Substitutions in a minibinder for a DUF302 protein

The target is a DUF302 domain-containing protein from Pasteurellaceae.

Target sequence: MTFRKTLGLLAAMLPALSQAELADNGLLTVTSRYDAPETVQRIEQAVTDKGMTVFGIIDHQKAAQENELTMPAATVILFGNPKAGTPIMLASPTMALDLPLKALIWEDQQGTVFVSLNKAAFLGQRHGVAQDIVRKLAGAETLIPNAVK

Starting binder sequence: SLDPNSPENWPGLTDSERRRFQWYSEQYDGLGAVQKRLAAKLRAILAAGDGSPEAQAEFLRLLRRYLEARRFRARTGRRFKRLRAEVEARLAAQ

Predicted structure:
């Protein structure tokens, strides 16, 4: 009797709090003014100009084609600097799942090109690393958007 | 005179323009290979003559993939032509 009324009241309150808490998926996403191949090139150049290393490129669209599937462009650039990343992974070994940093260049169904990357603040929260430590990764959140605007 | 079928070889290209032409050409050819392989599989299903619901479902599944590859290939071709026109205009303005 009172349990059912209490449960209904709590359910009515949950949607507002849940929406606010679920809004942050940890991604910074920006629109690129350039097509997919030029966006990839500009990010590679920006990263290397800042003295970082490109560790690899994953071309999901090509992999799909090799398996007789089709998708819009989706390219992952793995980049970073071990001098910055190693202390962070020593603070939390699970950071090695999310390092090196990644930039995803992707195209929607309309042909608009976007770039997405993990926010340093989110990675710190996910892996229990202090924010002043992961802030060393936050430069990418200025560098990457500036390369494609 | 510029060869419209091989713009990646045009004199005066920037490195970016050459790489973009190469990227679109590789995509176009890759999607063509996908269409070719799927067409061969579709023809094999027809030749087997198996009217079972399983064979029909497989045929429709592969047909959807074939049509999607064809759609993307056509779009890639249009993007290549658009890039070619943009680069040709830039070279003519120099």
């Amino acid at each position: 009797m009172t349990f059912r009324k209490t449960l209904g009241l709590l359910a009515a309150m949950l949607p507002a709090l849940s929406q606010a808490e679920l809004a942050d998926n940890g991604l910074l996403t920006v629109t690129s003014r350039y097509d997919a191949p030029e966006t990839v090139q500009r990010i590679e150049q920006a990263v290397t100009d800042k003295g970082m290393t490109v560790f690899g490129i994953i071309d999901h669209q090509k992999a799909a084609q090799e398996n007789e599937l089709t998708m819009p462009a989706a390219t992952v650039i793995l980049f970073g600097n071990p001098k910055a990343g190693t202390p962070i992974m020593l603070a939390s070994p699970t950071m090695a799942l999310d390092l090196p940093l990644k930039a995803l260049i992707w195209e929607d169904q309309q042909g608009t090109v976007f770039v997405s990357l993990n926010k340093a603040a989110f990675l710190g929260q996910r892996h229990g690393v202090a924010q002043d430590i992961v802030r060393k990764l936050a430069g990418a959140e200025t560098l990457i958007p500036n390369a494609v605007k | 005179s510029l060869d419209p079928n091989s713009p990646e070889n045009w004199p005066g290209l920037t490195d970016s323009e050459r790489r973009r032409f190469q990227w679109y050409s590789e995509q176009y050819d890759g999607l063509g290979a996908v269409q070719k392989r799927l067409a061969a599989k579709l023809r094999a299903i027809l030749a087997a003559g198996d009217g079972s619901p399983e064979a029909q479902a497989e045929f429709l599944r592969l047909l959807r993939r074939y049509l999607e590859a064809r759609r993307f290939r056509a779009r890639t071709g249009r993007r290549f032509k658009r890039l070619r026109a943009e680069v040709e205009a830039r070279l003519a303005a120099q």

Every structure and binding effect described here is predicted by computation rather than measured.

The first mutant changes binder Arg19 to His and Tyr24 to Arg. Arg19 lies against target Gln41, while Tyr24 hydrogen-bonds to target Asp35 and rests on Pro37. The mutant ranks far lower than its parent sequence, the starting binder. It cannot be placed reliably on the target, so there are no contacts to explain the drop.

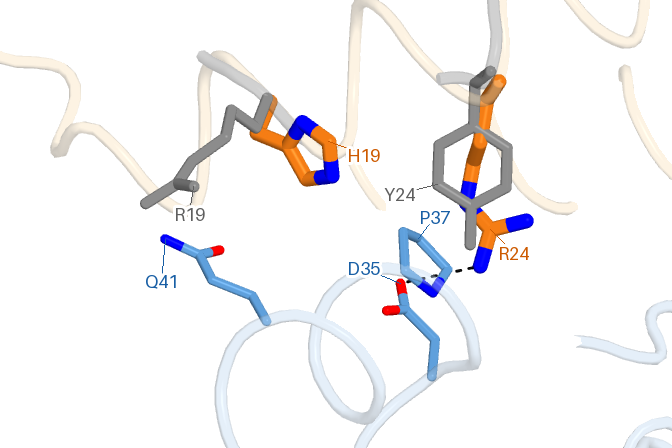
Arg19 to His and Tyr24 to Arg, with old side chains gray, new ones orange, and target Asp35, Pro37 and Gln41 blue. Here and below, any dashes link polar atoms that lie close in one sampled model; some don't hold up in repeat predictions, and the text doesn't count them.

Ser16 to Thr and Leu31 to Tyr alter two residues of the binder's first helix: the serine hydrogen-bonds to target Gln41, and the leucine touches target Gln65. This mutant ranks higher and becomes the parent sequence. Thr16 keeps the bond and adds packing against target Glu38 and Gln41. Tyr31 lies across target Gln65 and Thr70, hydrogen-bonding to Gln61 and the Met71 backbone. Both plausibly fit the surface more fully, though their contributions cannot be separated.

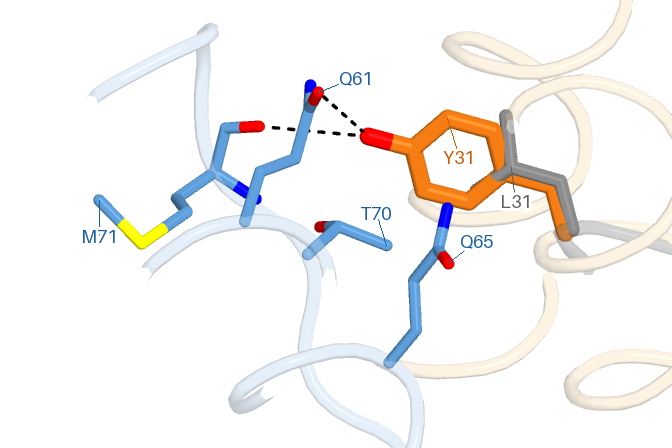
Leu31 to Tyr, with target Gln61, Gln65, Thr70 and Met71.

Binder Tyr24 to His replaces the ring that bonds to target Asp35 and covers Pro37. The substitution is predicted to be harmful. His24 only grazes Asp35, and the backbone of binder Gln27 loses a hydrogen bond to target Gln65. Histidine is probably too short to do both of tyrosine's jobs.

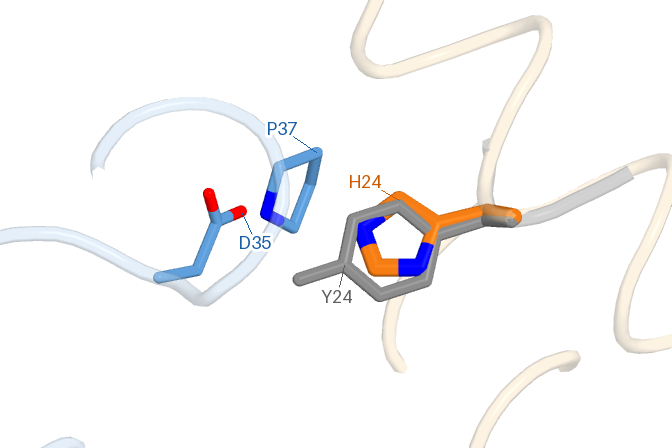
Tyr24 to His, with target Asp35 and Pro37.

Binder Arg20 to Gln comes with Arg65 to Lys. Arg20 forms a salt bridge with target Asp35 and touches Pro37; Arg65 leans on target Leu69. The pair ranks lower. Gln20 stays on Pro37 and hydrogen-bonds to target Asp35 and Glu38, while Lys65 scarcely reaches the target. The cost could be lost charge beside the acidic patch, lost packing, or both.

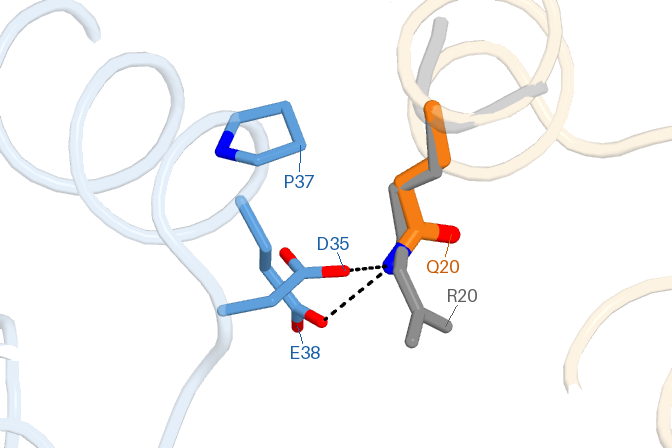
Arg20 to Gln, with target Asp35, Pro37 and Glu38.

Binder Tyr24 to Phe removes the hydroxyl bonded to target Asp35, and Ala69 to Gly trims a binder residue that just brushes target Thr70. Together they are predicted to be very harmful. Phe24 contacts Asp35 and Pro37 without the hydrogen bond. That loss may matter, but glycine could also loosen the binder's second helix.

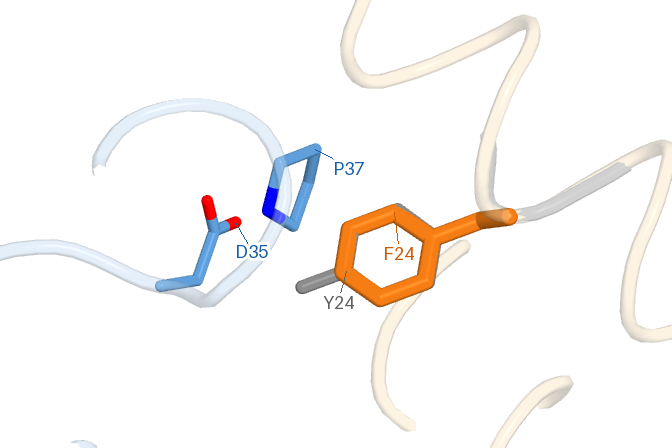
Tyr24 to Phe, with target Asp35 and Pro37.

Binder Phe72 to Tyr adds a hydroxyl to the ring lying on target Thr70, Met71 and Pro72. The ranking hardly moves, and Phe72 stays. Tyrosine covers the same residues, suggesting that the ring does the work.

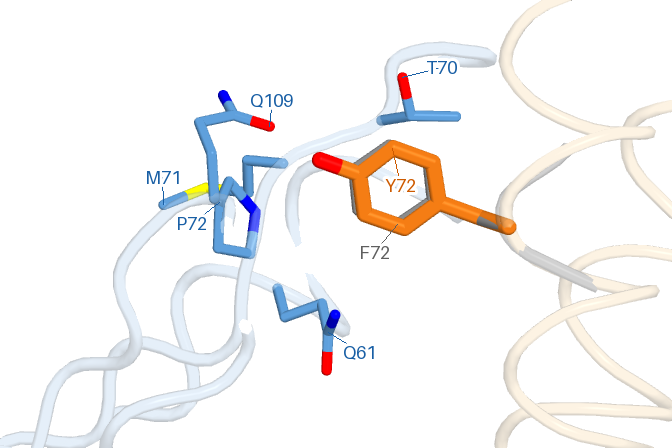
Phe72 to Tyr, with target Thr70, Met71 and Pro72.

Binder Tyr24 to Val and Val34 to Ala shrink two side chains, the first contacting target Asp35 and Pro37, the second target Gln65 and Glu68. The mutant ranks far lower. No dependable bound arrangement emerges, so lost packing at both sites is only a possible explanation.

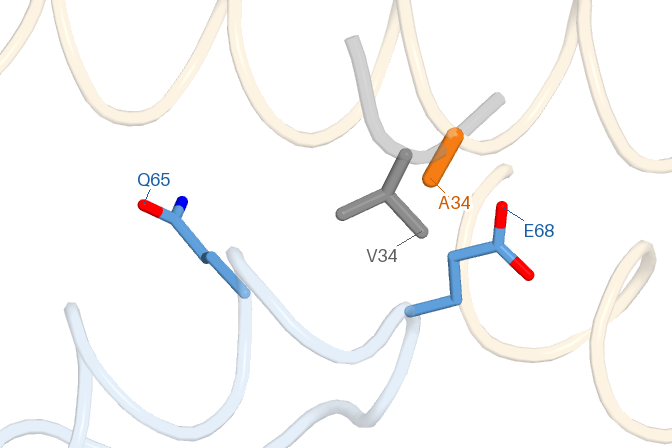
Val34 to Ala, with target Gln65 and Glu68.

Binder Trp23 to Tyr is paired with Val34 to His. The tryptophan sits on target Pro37, and the valine against target Gln65 and Glu68. This combination is predicted to be harmful. Tyr23 keeps Pro37 and hydrogen-bonds to target Gln61. His34 contacts target Glu68 and Leu69 and bonds to the former's backbone, but binder Leu38 loses its contact with that glutamate, perhaps crowded out by the larger ring.

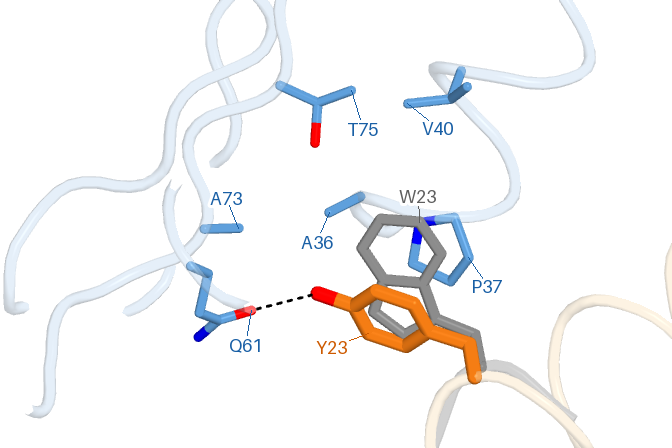
Trp23 to Tyr, with target Ala36, Pro37, Gln61 and Ala73.

Binder Tyr31 to Asn removes the ring that spans target Gln65 and Thr70 and bonds to Gln61 and the Met71 backbone. The substitution is predicted to be harmless, though it is not kept. Asn31 hydrogen-bonds to Gln65 instead, which may offset the lost contacts.

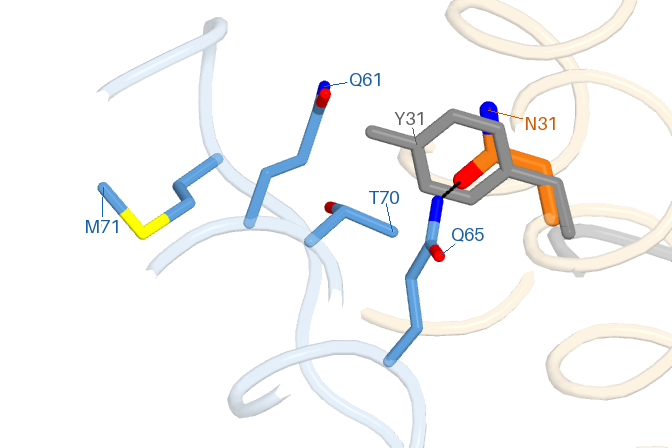
Tyr31 to Asn, with target Gln61, Gln65, Thr70 and Met71.

On the binder's second helix, Arg65 to Val and Arg75 to Val replace residues that respectively touch target Leu69 and form a salt bridge with target Glu107. The result ranks lower. Val65 makes only glancing contact, Val75 has no lasting partner, and binder Val34 slips off target Glu68. Valine seems too short to span the gap, though either substitution could be responsible.

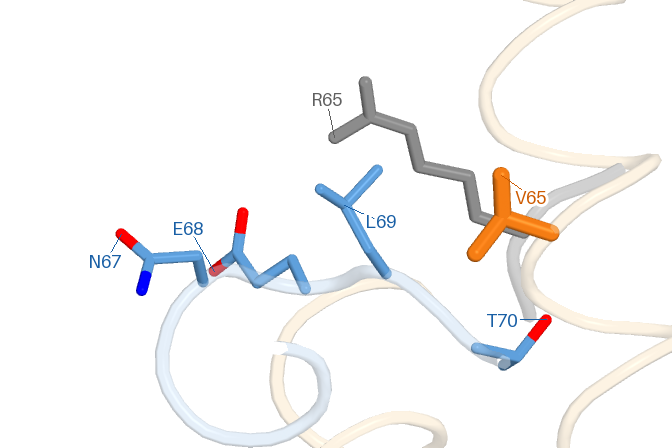
Arg65 to Val, with target Glu68, Leu69 and Thr70.

Binder Gln27 to Val changes a residue whose backbone hydrogen-bonds to target Gln65. The mutant ranks higher and is the new parent sequence. Val27 makes the same backbone bond, so the contacts do not explain the gain. A compact, nonpolar side chain may simply be cheaper to bury than a flexible amide.

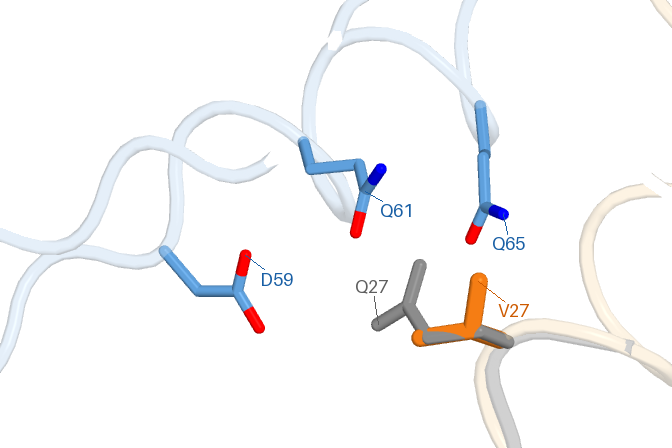
Gln27 to Val, with target Asp59, Gln61 and Gln65.

Binder Val34 to Ala and Leu38 to Lys alter two residues resting on target Glu68, with the valine also touching target Gln65. The predicted effect is very harmful. Both new side chains are left with marginal contact, and the binder shifts: its Trp23 leaves target Ala73, and its Val27 and Tyr31 lose contacts with Gln65. New contacts elsewhere do not compensate, which suggests that nonpolar bulk here helps seat the helix.

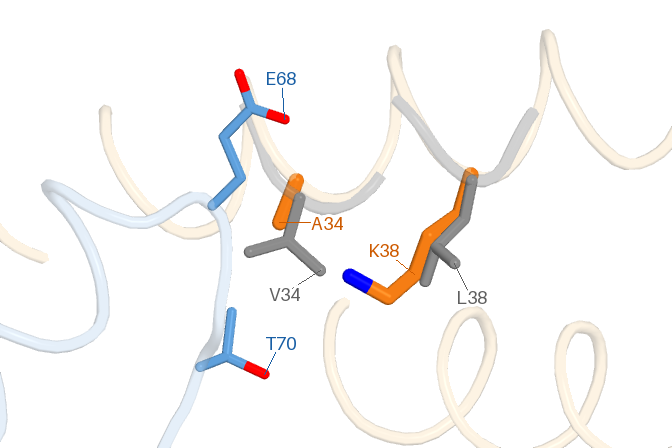
Val34 to Ala and Leu38 to Lys, with the old binder overlaid on the new pose beside target Glu68 and Thr70.

Binder Trp23 to Tyr now accompanies Lys41 to Arg. In this parent sequence, Trp23 covers target Ala36, Pro37 and Ala73, and Lys41 forms a salt bridge with target Glu68. The mutant ranks about level and is not carried forward. Tyr23 again touches Pro37 and bonds to target Gln61, while Arg41 preserves the bridge. This tolerance points toward His34 as the likelier problem in the earlier Tyr23 mutant.

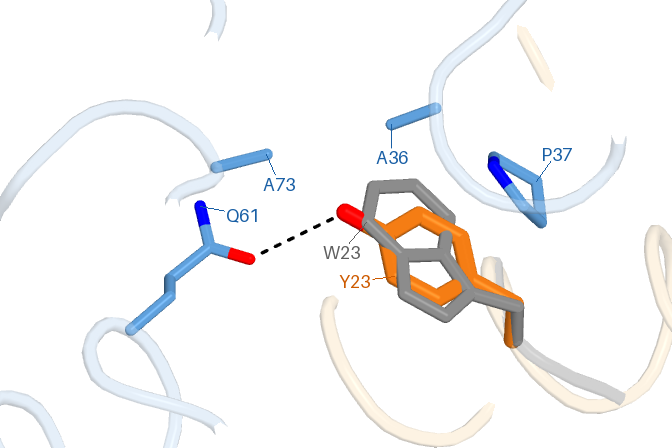
Trp23 to Tyr, with target Ala36, Pro37, Gln61 and Ala73.

On its own, binder Lys41 to Arg exchanges the charged partner of target Glu68. It is predicted to be harmless, and lysine remains. Arginine keeps the salt bridge and adds some packing, so either positive side chain appears to serve.

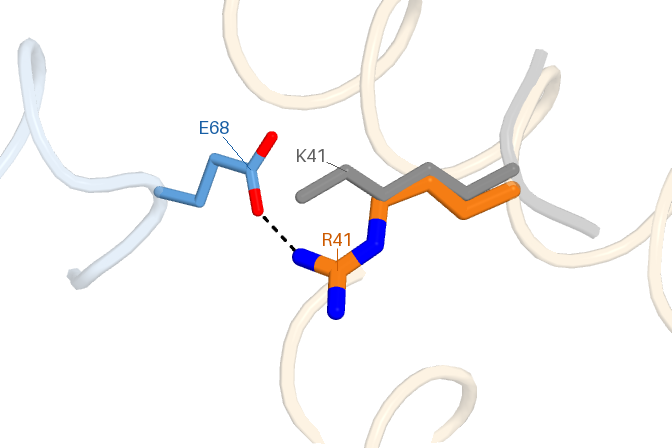
Lys41 to Arg, with target Glu68.

Binder Arg75 to Glu reverses the charge of a residue that pairs with target Glu107 and bonds to the target's Gln109 backbone. The ranking is essentially unchanged, and the parent sequence stands. Glu75 makes no persistent target contact, so those interactions seem dispensable. By inference, Arg65 to Val is the likelier cause of the double-valine mutant's decline.

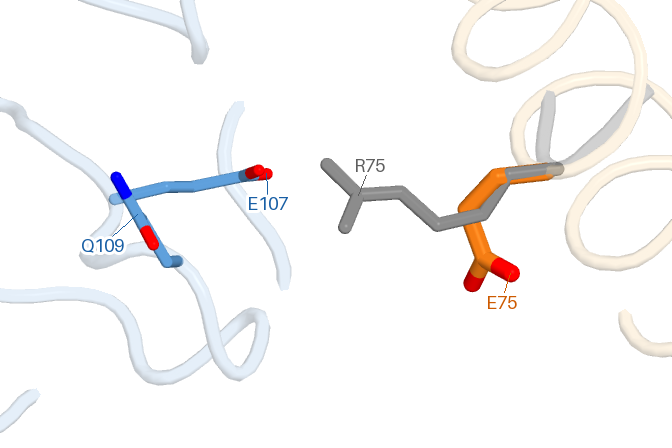
Arg75 to Glu, with target Glu107 and Gln109.

Binder Arg19 to Tyr is combined with the binder's own Glu68 to Gln. The arginine touches target Gln41 and forms a salt bridge with target Glu44; the binder glutamate lies against target Thr70. The pair is predicted to be helpful and enters the parent sequence. Tyr19 gives up the bridge to rest on target Pro37 and Gln41, binder Tyr24 regains contact with Pro37, and Gln68 stays on Thr70. Better coverage of the proline may be responsible, as may less negative charge near an acidic surface.

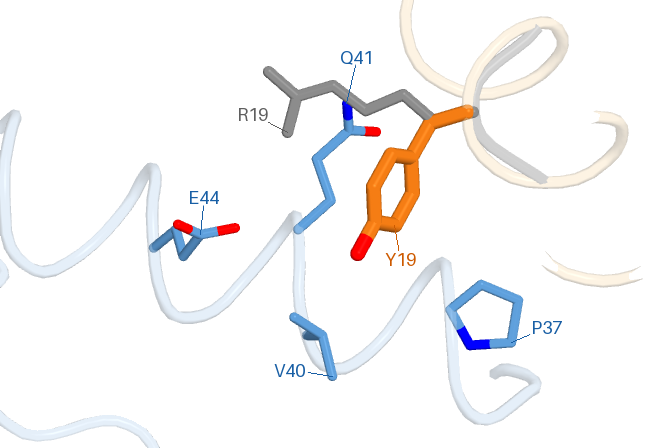
Arg19 to Tyr, with target Pro37, Val40, Gln41 and Glu44.

Binder Tyr19 to Phe and Tyr31 to Asp replace one ring on target Pro37 and Gln41 and another contacting target Gln61, Gln65, Thr70 and Met71. The mutant ranks about the same and is not adopted. Phe19 keeps both contacts, suggesting the hydroxyl is unnecessary. Asp31 hydrogen-bonds to Gln65, much as asparagine does.

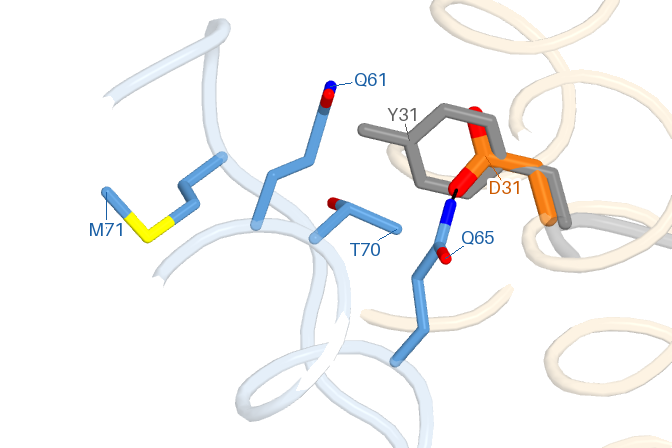
Tyr31 to Asp, with target Gln61, Gln65, Thr70 and Met71.

The best design carries Ser16 to Thr, Arg19 to Tyr, Gln27 to Val, Leu31 to Tyr and Glu68 to Gln. It ranks far higher than the starting binder, and its interface is predicted with confidence.

Final binder sequence: SLDPNSPENWPGLTDTERYRFQWYSEVYDGYGAVQKRLAAKLRAILAAGDGSPEAQAEFLRLLRRYLQARRFRARTGRRFKRLRAEVEARLAAQ

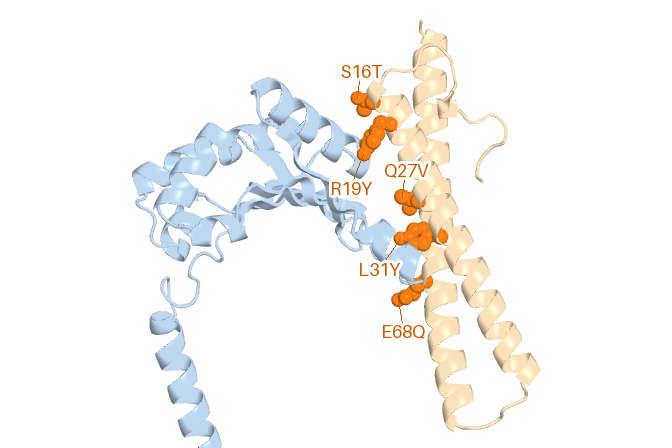
The final complex, with the target pale blue, the binder pale orange and the substituted side chains as orange spheres.

The predictions favor a binder that surrounds target Pro37 with aromatic rings: Tyr or Phe at 19, Trp or Tyr at 23, and Tyr at 24, whose hydroxyl reaches target Asp35. Beside them, binder Arg20 meets the target's Asp35 and Glu38, and binder Thr16 bonds to target Gln41. Farther along, they favor binder Val27, with Val34 and Leu38 against target Glu68 and a positive partner for it at 41. On the second helix, they favor keeping Arg65 on target Leu69 and a ring at 72 over target Thr70 to Pro72, with Gln68 alongside. Binder position 31 accepts Tyr, Asn or Asp, each able to hydrogen-bond, and 75 tolerates charge reversal. The clearest thing to avoid is replacing binder Tyr24. Shrinking or enlarging Val34, putting Lys at 38, neutralizing Arg20, shortening Arg65 and placing Gly at 69 also look unfavorable, although that evidence comes only from paired substitutions.